The target is an Hpt domain-containing protein from Sinirhodobacter, and the sequence here may be just one domain of it.

Target sequence: MIDWDRVTELRAEVGAEEFAEVVDLFLDEVETTLARLGQTPGQLEDELHFLKGSAWNLGFREFGALCQDGERRCVAGQEASVDPAAVRASYARSKQAFMARAAEFLSAA

Starting binder, an 86-residue minibinder: MTRSERKVKKELRIIERFLKKVEEDDGDDDDDKDFAQTLLFIIGLFIRYLSRFLKTMKDDKEVIKEFEKELKRLEKRYKKLYKKYY

Modelled complex:
């Protein structure tokens, strides 16, 4: 569910001192997007594209794959088949799994 | 200085530090490009957040204008680097 090697890599890239604030920013922006997901006509593809990029940076592999599949459906003209509730549910599971171990990574080294 | 002003100053410093990391990395290979793209994605998030946050602040108007000026200057650097790596 969570690619913890990617989480470790992200921490090294941004720096241990900034990592907690970067993670908070990612989660806040993802949750803002999820709250509006699919509610604005014509925005679903871009919304899923953003969620995919955020998920891959955070190592949320399953959530990222779901967002990528949804993005592909939008490109194929099948945006009606995308289920925003399923996307939100996948994020909720991923966040729960992430937060279960997040303390190991949120401290400065 | 207010809590909001301290938050904005801190996040502006983070943006600048990340911009310097991208500028110094000389991203010629795939690993350097991935690093730059990661940081540029994050810088973009900070800029989006701060653009919204500054509009909600009720602090001294001159302080807010100074922050907006700094954010715009950092955004110009960001856009140049973005074009290089995207």
């Amino acid at each position: 569910m969570i690619d913890w090697d990617r989480v470790t890599e992200l921490r090294a890239e941004v720096g241990a001192e900034e990592f907690a604030e970067v993670v908070d920013l990612f989660l806040d922006e993802v949750e803002t997007t999820l709250a509006r997901l699919g509610q604005t006509p014509g925005q679903l593809e871009d919304e899923l594209h953003f969620l995919k990029g955020s998920a891959w940076n955070l190592g949320f592999r399953e959530f990222g794959a779901l967002c990528q599949d949804g993005e592909r459906r939008c490109v194929a003209g099948q945006e009606a088949s995308v289920d925003p509730a399923a996307v939100r549910a996948s994020y909720a599971r991923s966040k729960q799994a992430f937060m279960a171990r997040a303390a190991e990574f949120l401290s400065a080294a | 200085m207010t809590r909001s002003e301290r938050k904005v100053k801190k996040e502006l410093r983070i943006i600048e530090r990340f911009l310097k990391k991208v500028e110094e990395d000389d991203g010629d290979d795939d690993d350097d490009k991935d690093f730059a793209q990661t940081l540029l994605f994050i810088i973009g998030l900070f800029i989006r957040y701060l653009s919204r946050f500054l509009k909600t602040m009720k602090d001294d108007k001159e302080v807010i204008k100074e922050f907006e000026k700094e954010l715009k200057r950092l955004e110009k650097r960001y856009k140049k680097l973005y074009k290089k790596y995207y």

The site is almost entirely helical. The target presents hydrophobic side chains at Val14, Val22, Leu25, Phe26 and Phe50, along with acidic ones at Glu13, Glu18, Glu21, Asp28 and Glu29. The binder meets them with its first two helices.

All structures and binding effects described here come from computation, not experiment. Each trial changes binder residues in the best design so far and is compared with that design. Residues belong to the binder unless marked as the target's.

## Trial 1

What happens with Arg17 to Lys, Thr38 to Leu, Phe41 to Arg and Phe46 to Ile?

Prediction: The variant is a far poorer predicted binder and is dropped. In helix 2, Phe41 lies against target Phe26, Phe50, Gly53 and Ser54. Arginine makes hydrogen bonds there, but probably pays for placing a charge among aromatic rings. Ile46 also loses target Glu21 and Val22. Lys17 keeps the salt bridge to target Glu18, and Leu38 settles against target Leu10 and Glu13.

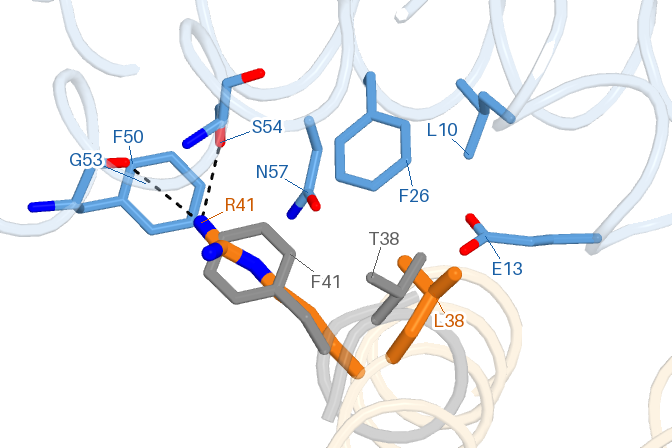
Phe41 to Arg and Thr38 to Leu near target Leu10, Glu13, Phe26 and Phe50, with old side chains gray, new ones orange and target residues blue. Each close-up shows one of several predicted models, with close polar atoms joined by dashes; the text follows the consensus of the predictions, so the two can differ.

## Trial 2

How do Phe35 to Leu and Ile42 to Leu fare?

Prediction: This design is predicted to bind worse, so neither change stays. Leu35 still touches target Glu13, and Leu42 still meets target Val22 and Phe26. Elsewhere, Lys7 gains a salt bridge to target Glu21 while Phe18 loses target Glu18. These contacts do not clearly explain the decline.

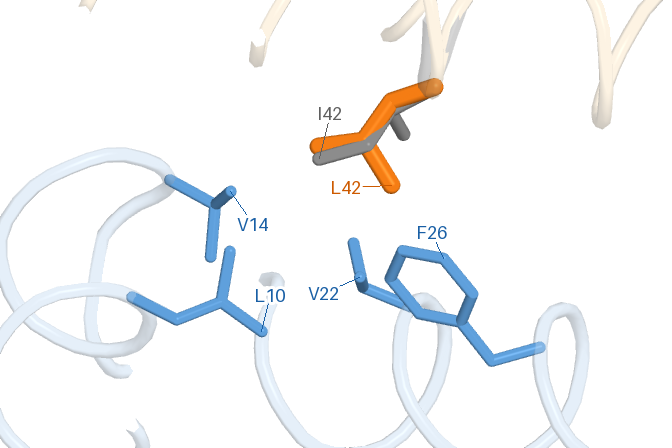
Ile42 to Leu beside target Val14, Val22 and Phe26.

## Trial 3

What follows from Ile14 to His, Phe18 to Asn, Phe46 to Gln and Arg52 to His?

Prediction: The result is a far poorer predicted binder, which is discarded. It cannot be placed reliably on the target, so its contacts are unknown. Ile14, Phe18 and Phe46 together cover a surface that includes target Val14, Glu21, Val22 and Leu25, while Arg52 pairs with target Glu29. The polar replacements probably remove too much hydrophobic packing.

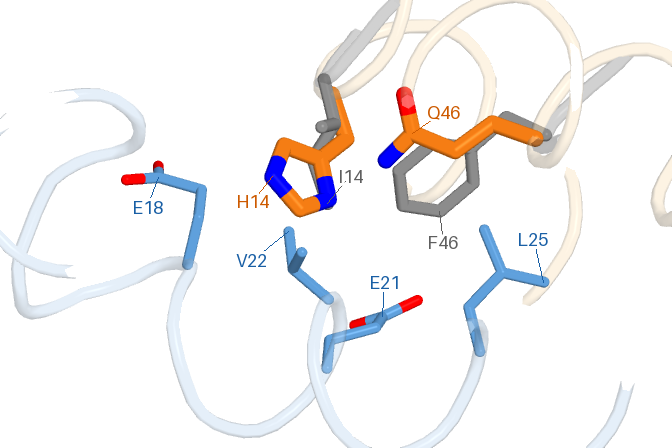
Phe46 to Gln and Ile14 to His, overlaid on the earlier design's pose, near target Glu18, Glu21, Val22 and Leu25.

## Trial 4

What does Arg3 to Pro do?

Prediction: Predicted binding is about the same, and Arg3 remains. Neither side chain has a lasting contact with the target. Proline can disrupt a helix, but may be tolerated this close to the start of helix 1.

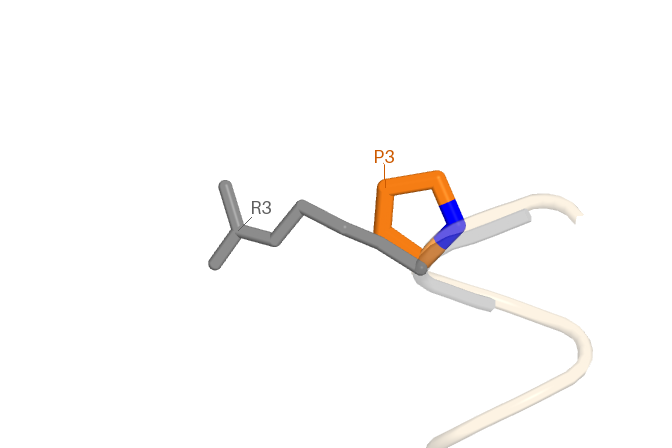
Arg3 to Pro, with no target residue near enough to show.

## Trial 5

What is the effect of Glu16 to Lys, Asp28 to Lys, Phe41 to Asp and Thr56 to Glu?

Prediction: The variant is predicted to bind far worse and is set aside. Of these positions, only 41 steadily touches the target. Aspartate gives up the ring's packing around target Phe26 and Phe50 and merely grazes target Asn57, making it the likeliest cause.

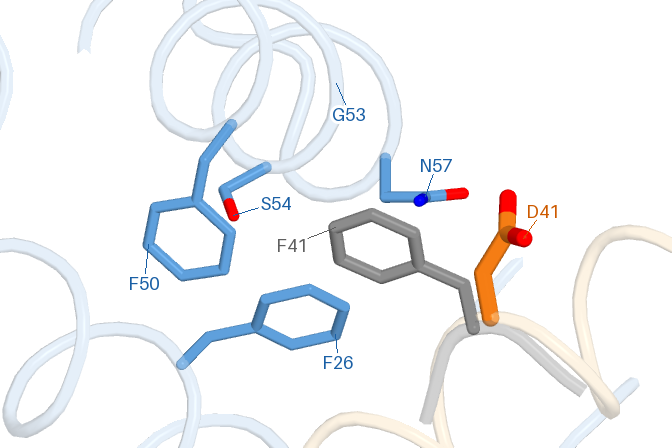
Phe41 to Asp near target Phe26, Phe50 and Asn57.

## Trial 6

How does the design respond to Glu11 to Asp, Lys21 to Arg, Asp25 to Thr and Asp34 to Lys?

Prediction: It becomes a better predicted binder, and all four changes carry forward. Asp11 remains near the like charge of target Glu21 but stops pressing against it, and Lys7 gains a salt bridge to that glutamate. Arg21 preserves the hydrogen bond to the backbone of target Glu13. Positions 25 and 34 make no steady contact, though shedding negative charge may suit this acidic site. No single change can be credited.

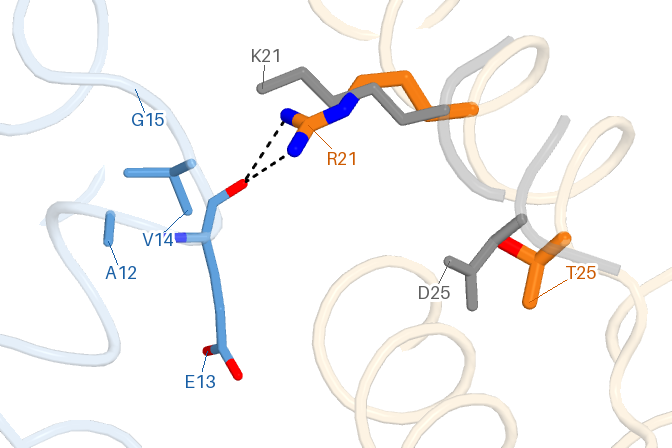
Lys21 to Arg and Asp25 to Thr, shown with target Ala12, Glu13, Val14 and Gly15.

## Trial 7

What comes of Arg17 to Lys with Leu45 to Val?

Prediction: The design is predicted to bind better, and both changes are kept. Lys17 maintains the salt bridge to target Glu18. Val45 still meets target Leu25, Glu29 and Phe50, though no longer target Phe26. In helix 1, Ile14 and Phe18 gain packing while Lys10 loses a salt bridge. The smaller valine may let the helices sit more snugly.

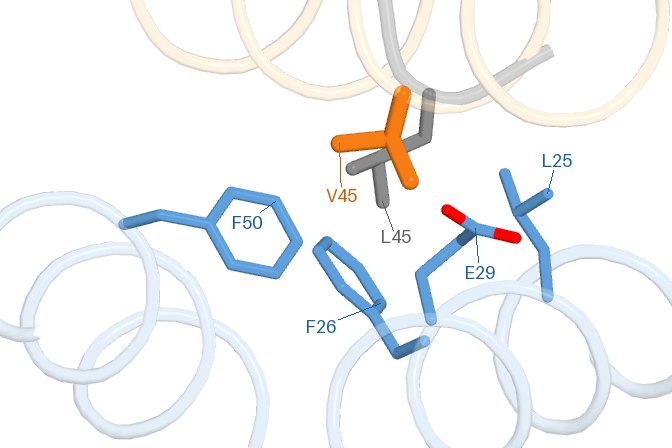
Leu45 to Val among target Leu25, Phe26, Glu29 and Phe50.

## Trial 8

Where do Arg21 to Lys and Val45 to Ala lead?

Prediction: The variant is a comparable predicted binder and is not adopted. Lys21 makes the same hydrogen bond to the backbone of target Glu13. Ala45 loses target Glu29 but retains target Leu25 and Phe50, suggesting that a small side chain suffices here.

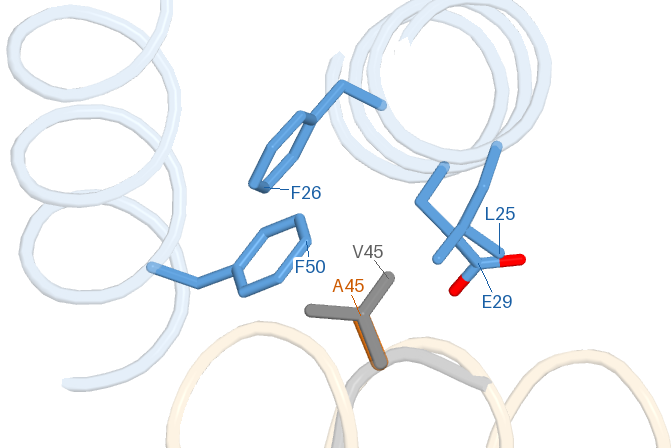
Val45 to Ala beside target Leu25, Glu29 and Phe50.

## Trial 9

How do Phe18 to Ala and Ile42 to Thr affect the design?

Prediction: They yield a poorer predicted binder and are dropped. Alanine cannot reach target Val14, Glu18 and Val22 as the ring does. Thr42 keeps target Val22 and Phe26, but brings a hydroxyl to a hydrophobic surface. Either change could outweigh the contacts gained farther along helix 2.

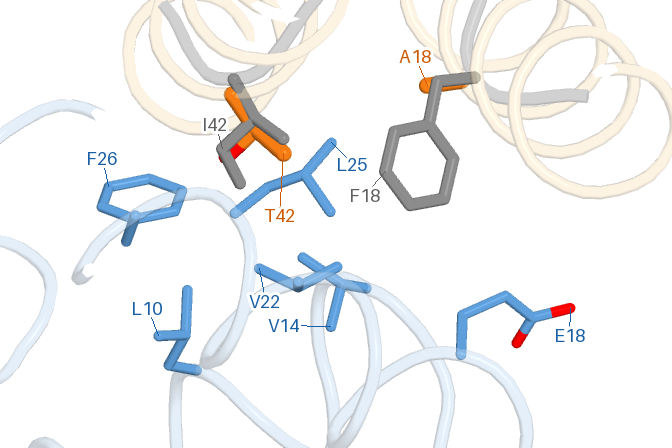
Ile42 to Thr and Phe18 to Ala near target Val14, Glu18, Val22 and Phe26.

## Trial 10

What results from Lys10 to Arg, Asp11 to Met, Phe46 to Tyr and Arg52 to Gln?

Prediction: This combination is predicted to bind worse and is not kept. Gln52 forfeits the salt bridge to target Glu29, and both Tyr46 and Lys7 lose contact with target Glu21. Arg10 now pairs with that glutamate and Met11 reaches target Leu25, but these gains apparently fall short.

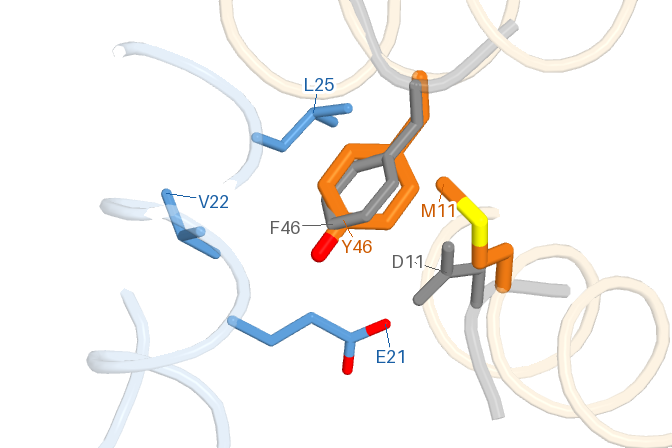
Phe46 to Tyr and Asp11 to Met by target Glu21, Val22 and Leu25.

## Trial 11

What does Ile42 to Val do?

Prediction: It gives a better predicted binder, which becomes the best design so far. Valine keeps target Val22 and Phe26 despite being a carbon smaller. Around it, Thr38 gains packing against target Glu13, Leu39 against target Val14, and Val45 against target Phe26. Less bulk probably lets helix 2 settle closer while the contact stays hydrophobic.

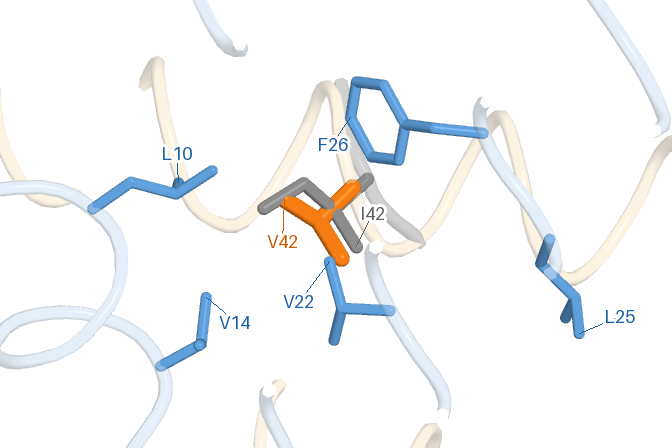
Ile42 to Val next to target Val14, Val22 and Phe26.

## Trial 12

How do Asp11 to Phe, Arg21 to Tyr, Phe41 to Gly and Arg48 to Lys fare?

Prediction: The design is predicted to bind far worse, so the changes are discarded. Glycine removes the ring that rests on target Phe26 and Phe50, and Tyr21 loses the hydrogen bond to target Glu13. Lys48 only brushes target Glu29, whereas arginine pairs with it and bonds to target Thr33. Phe11 adds contact with target Leu25, seemingly too little to compensate.

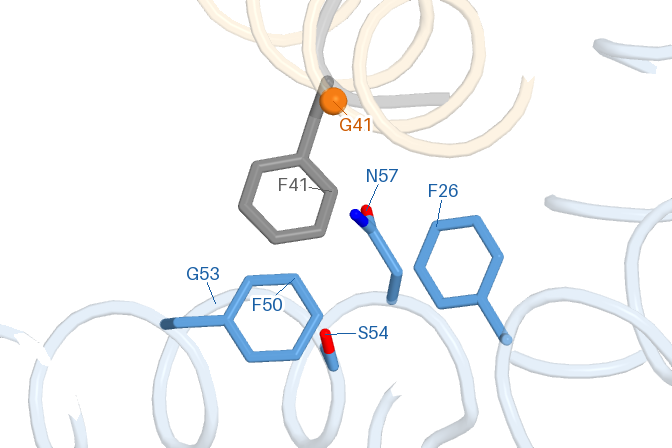
Phe41 to Gly opposite target Phe26, Phe50, Gly53 and Ser54.

## Trial 13

What happens with Val45 to Leu and Val63 to Thr?

Prediction: A poorer predicted binder results, and both valines stay. Position 63, in helix 3, has no steady target contact. Leu45 touches the same residues as valine, but Lys10, Asp11 and Ile14 all lose their packing against target Glu21. The extra bulk may shift how helix 1 meets the target.

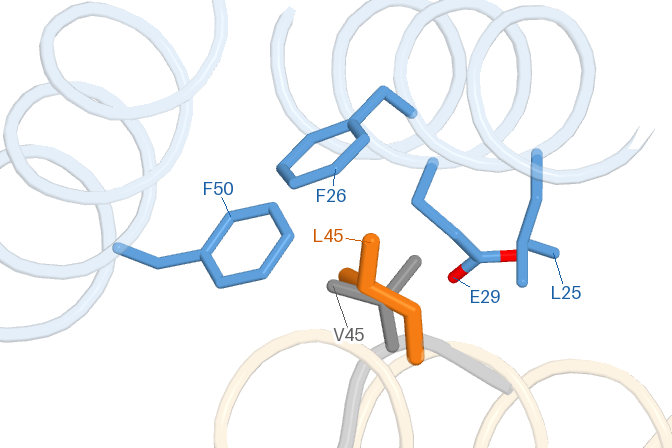
Val45 to Leu among target Leu25, Phe26, Glu29 and Phe50.

## Trial 14

What follows from Val42 to Leu and Phe46 to Tyr?

Prediction: The pair makes a far poorer predicted binder and is dropped. Leu42 adds target Val14, but Tyr46 loses target Glu21 and Val22, keeping only target Leu25. Helix 1 also loses contacts with target Glu21. Leucine's bulk and tyrosine's hydroxyl may both disturb a close fit.

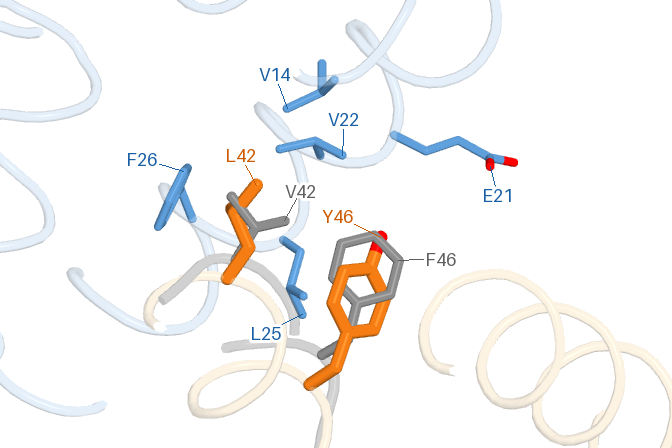
Val42 to Leu and Phe46 to Tyr near target Val14, Glu21, Val22 and Leu25.

## Trial 15

What is the effect of Arg21 to Ala, Leu39 to Met, Arg48 to Lys and Arg52 to Met?

Prediction: The variant is predicted to bind far worse and is set aside. Met52 gives up salt bridges to target Asp28 and Glu29 and a hydrogen bond to target Thr32. Lys48 loses target Glu29 and Thr33 and sits near the like charge of target Arg36. Ala21 cannot bond to target Glu13, although Met39 now touches it. The lost arginine contacts probably dominate.

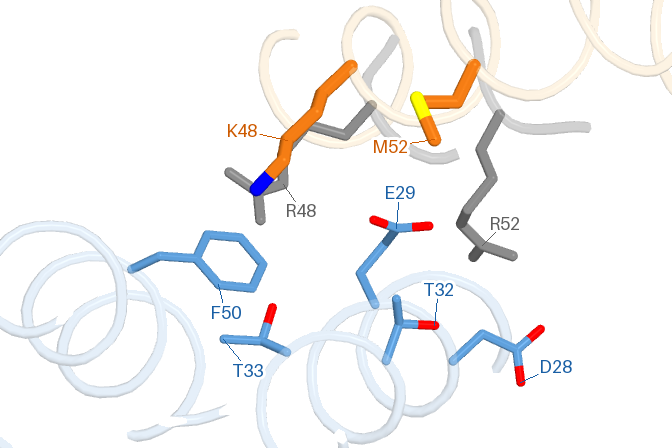
Arg48 to Lys and Arg52 to Met by target Asp28, Glu29, Thr32 and Thr33.

## Trial 16

How does the design respond to Leu39 to Tyr?

Prediction: It is a poorer predicted binder, so Leu39 stays. Tyrosine trades packing against target Val14 for a hydrogen bond to the backbone of target Glu13, while Arg21 and Phe35 lose their contacts with that glutamate. The larger ring appears to displace useful neighbors.

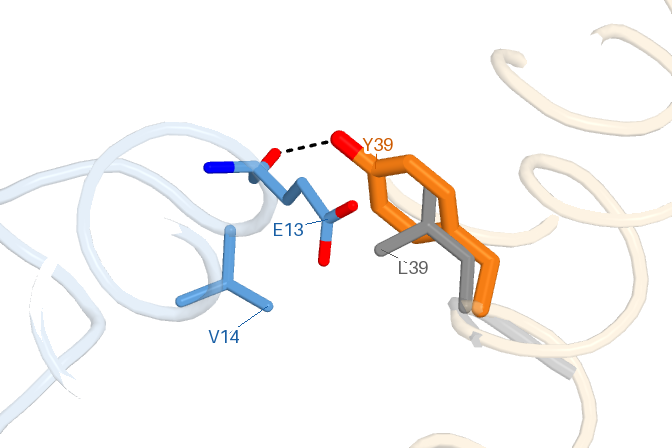
Leu39 to Tyr beside target Glu13 and Val14.

## Trial 17

What comes of Lys17 to Thr?

Prediction: The design is predicted to bind about as well, and Lys17 remains. Threonine loses the salt bridge to target Glu18, which suggests that this pairing adds little, perhaps because water competes for both charges.

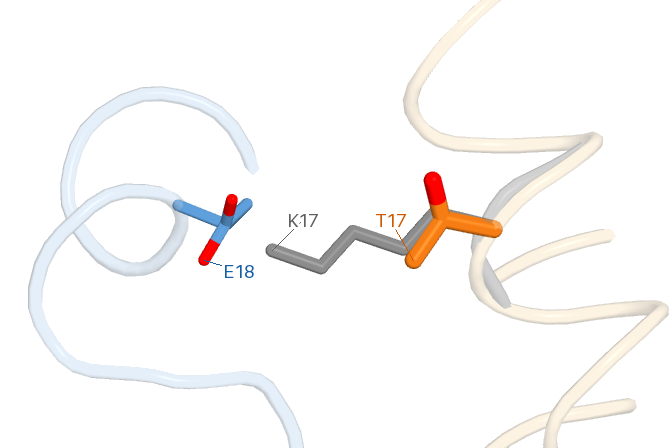
Lys17 to Thr near target Glu18.

## Trial 18

Where do Lys7 to His, Asp11 to Tyr, Val42 to Leu and Tyr49 to Arg lead?

Prediction: They produce a far poorer predicted binder, and none is kept. His7 loses the salt bridge to target Glu21, although Tyr11 hydrogen-bonds to that residue and Arg49 pairs with target Asp28 and Glu29. Thr38, Leu39 and Val45 lose the very contacts that arrive with Val42 in trial 11, pointing to Leu42 as one likely contributor.

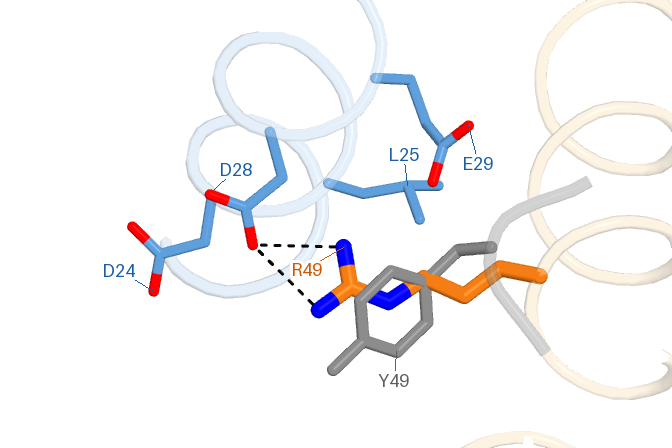
Tyr49 to Arg near target Leu25, Asp28 and Glu29.

## Trial 19

What results from Asp29 to Thr with Val45 to Leu?

Prediction: This variant is predicted to bind worse and is dropped. Binder position 29 lies in a loop without steady target contact. Leu45 keeps valine's partners, but Asp11 and Ile14 lose packing against target Glu21, and Tyr49 against target Asp28. The resemblance to trial 13 suggests that leucine is too large here.

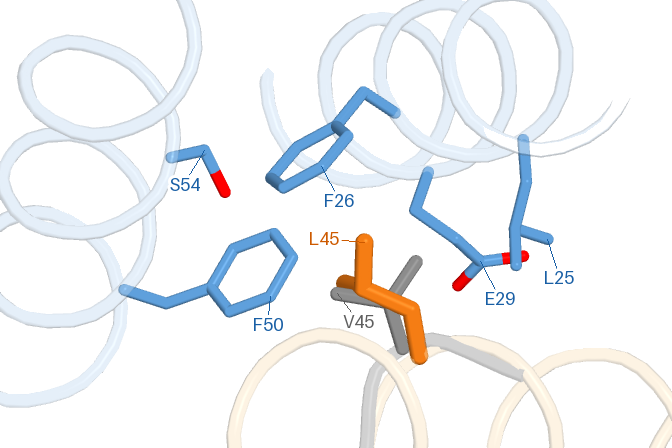
Val45 to Leu with target Leu25, Phe26, Glu29, Phe50 and Ser54.

## The resulting design

The best design overall comes from trial 11: MTRSERKVKKDLRIIEKFLKRVEETDGDDDDDKKFAQTLLFVIGVFIRYLSRFLKTMKDDKEVIKEFEKELKRLEKRYKKLYKKYY

It is a far better predicted binder than the start, and its interface is modelled with confidence. It carries Glu11 to Asp, Arg17 to Lys, Lys21 to Arg, Asp25 to Thr, Asp34 to Lys, Ile42 to Val and Leu45 to Val.

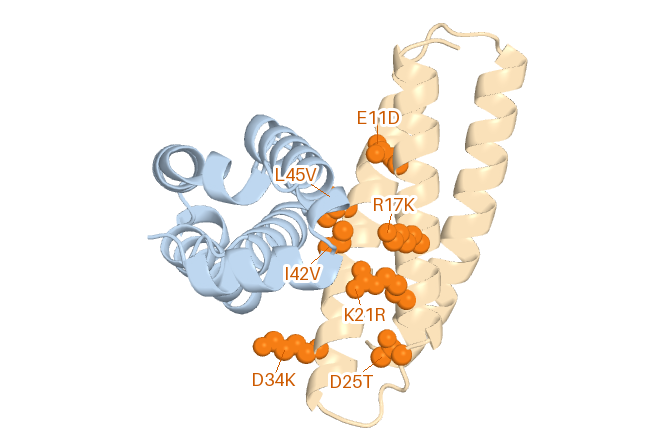
The final complex, with the target pale blue, the binder pale orange and side chains that differ from the start as orange spheres.

## What this target wants

The predictions favor a hydrophobic center that combines large rings with small side chains. Phe41 covers target Phe26 and Phe50, while Phe18 and Phe46 together cover target Val14, Val22 and Leu25. Among them, position 42 does best with valine, position 45 with valine or possibly alanine, and position 39 with leucine rather than tyrosine.

Around that center, the predictions favor arginines at 48 and 52 facing the acidic patch of target Asp28 and Glu29, and arginine or lysine at 21 reaching the backbone of target Glu13. The salt bridge from position 17 appears dispensable.

They argue against leucine at 42 or 45, a charge or glycine at 41, and smaller or more polar replacements for Phe18 and Phe46, although these lessons rest on changes made in combination. A new hydrogen bond or salt bridge is not expected to improve binding if the surrounding packing suffers.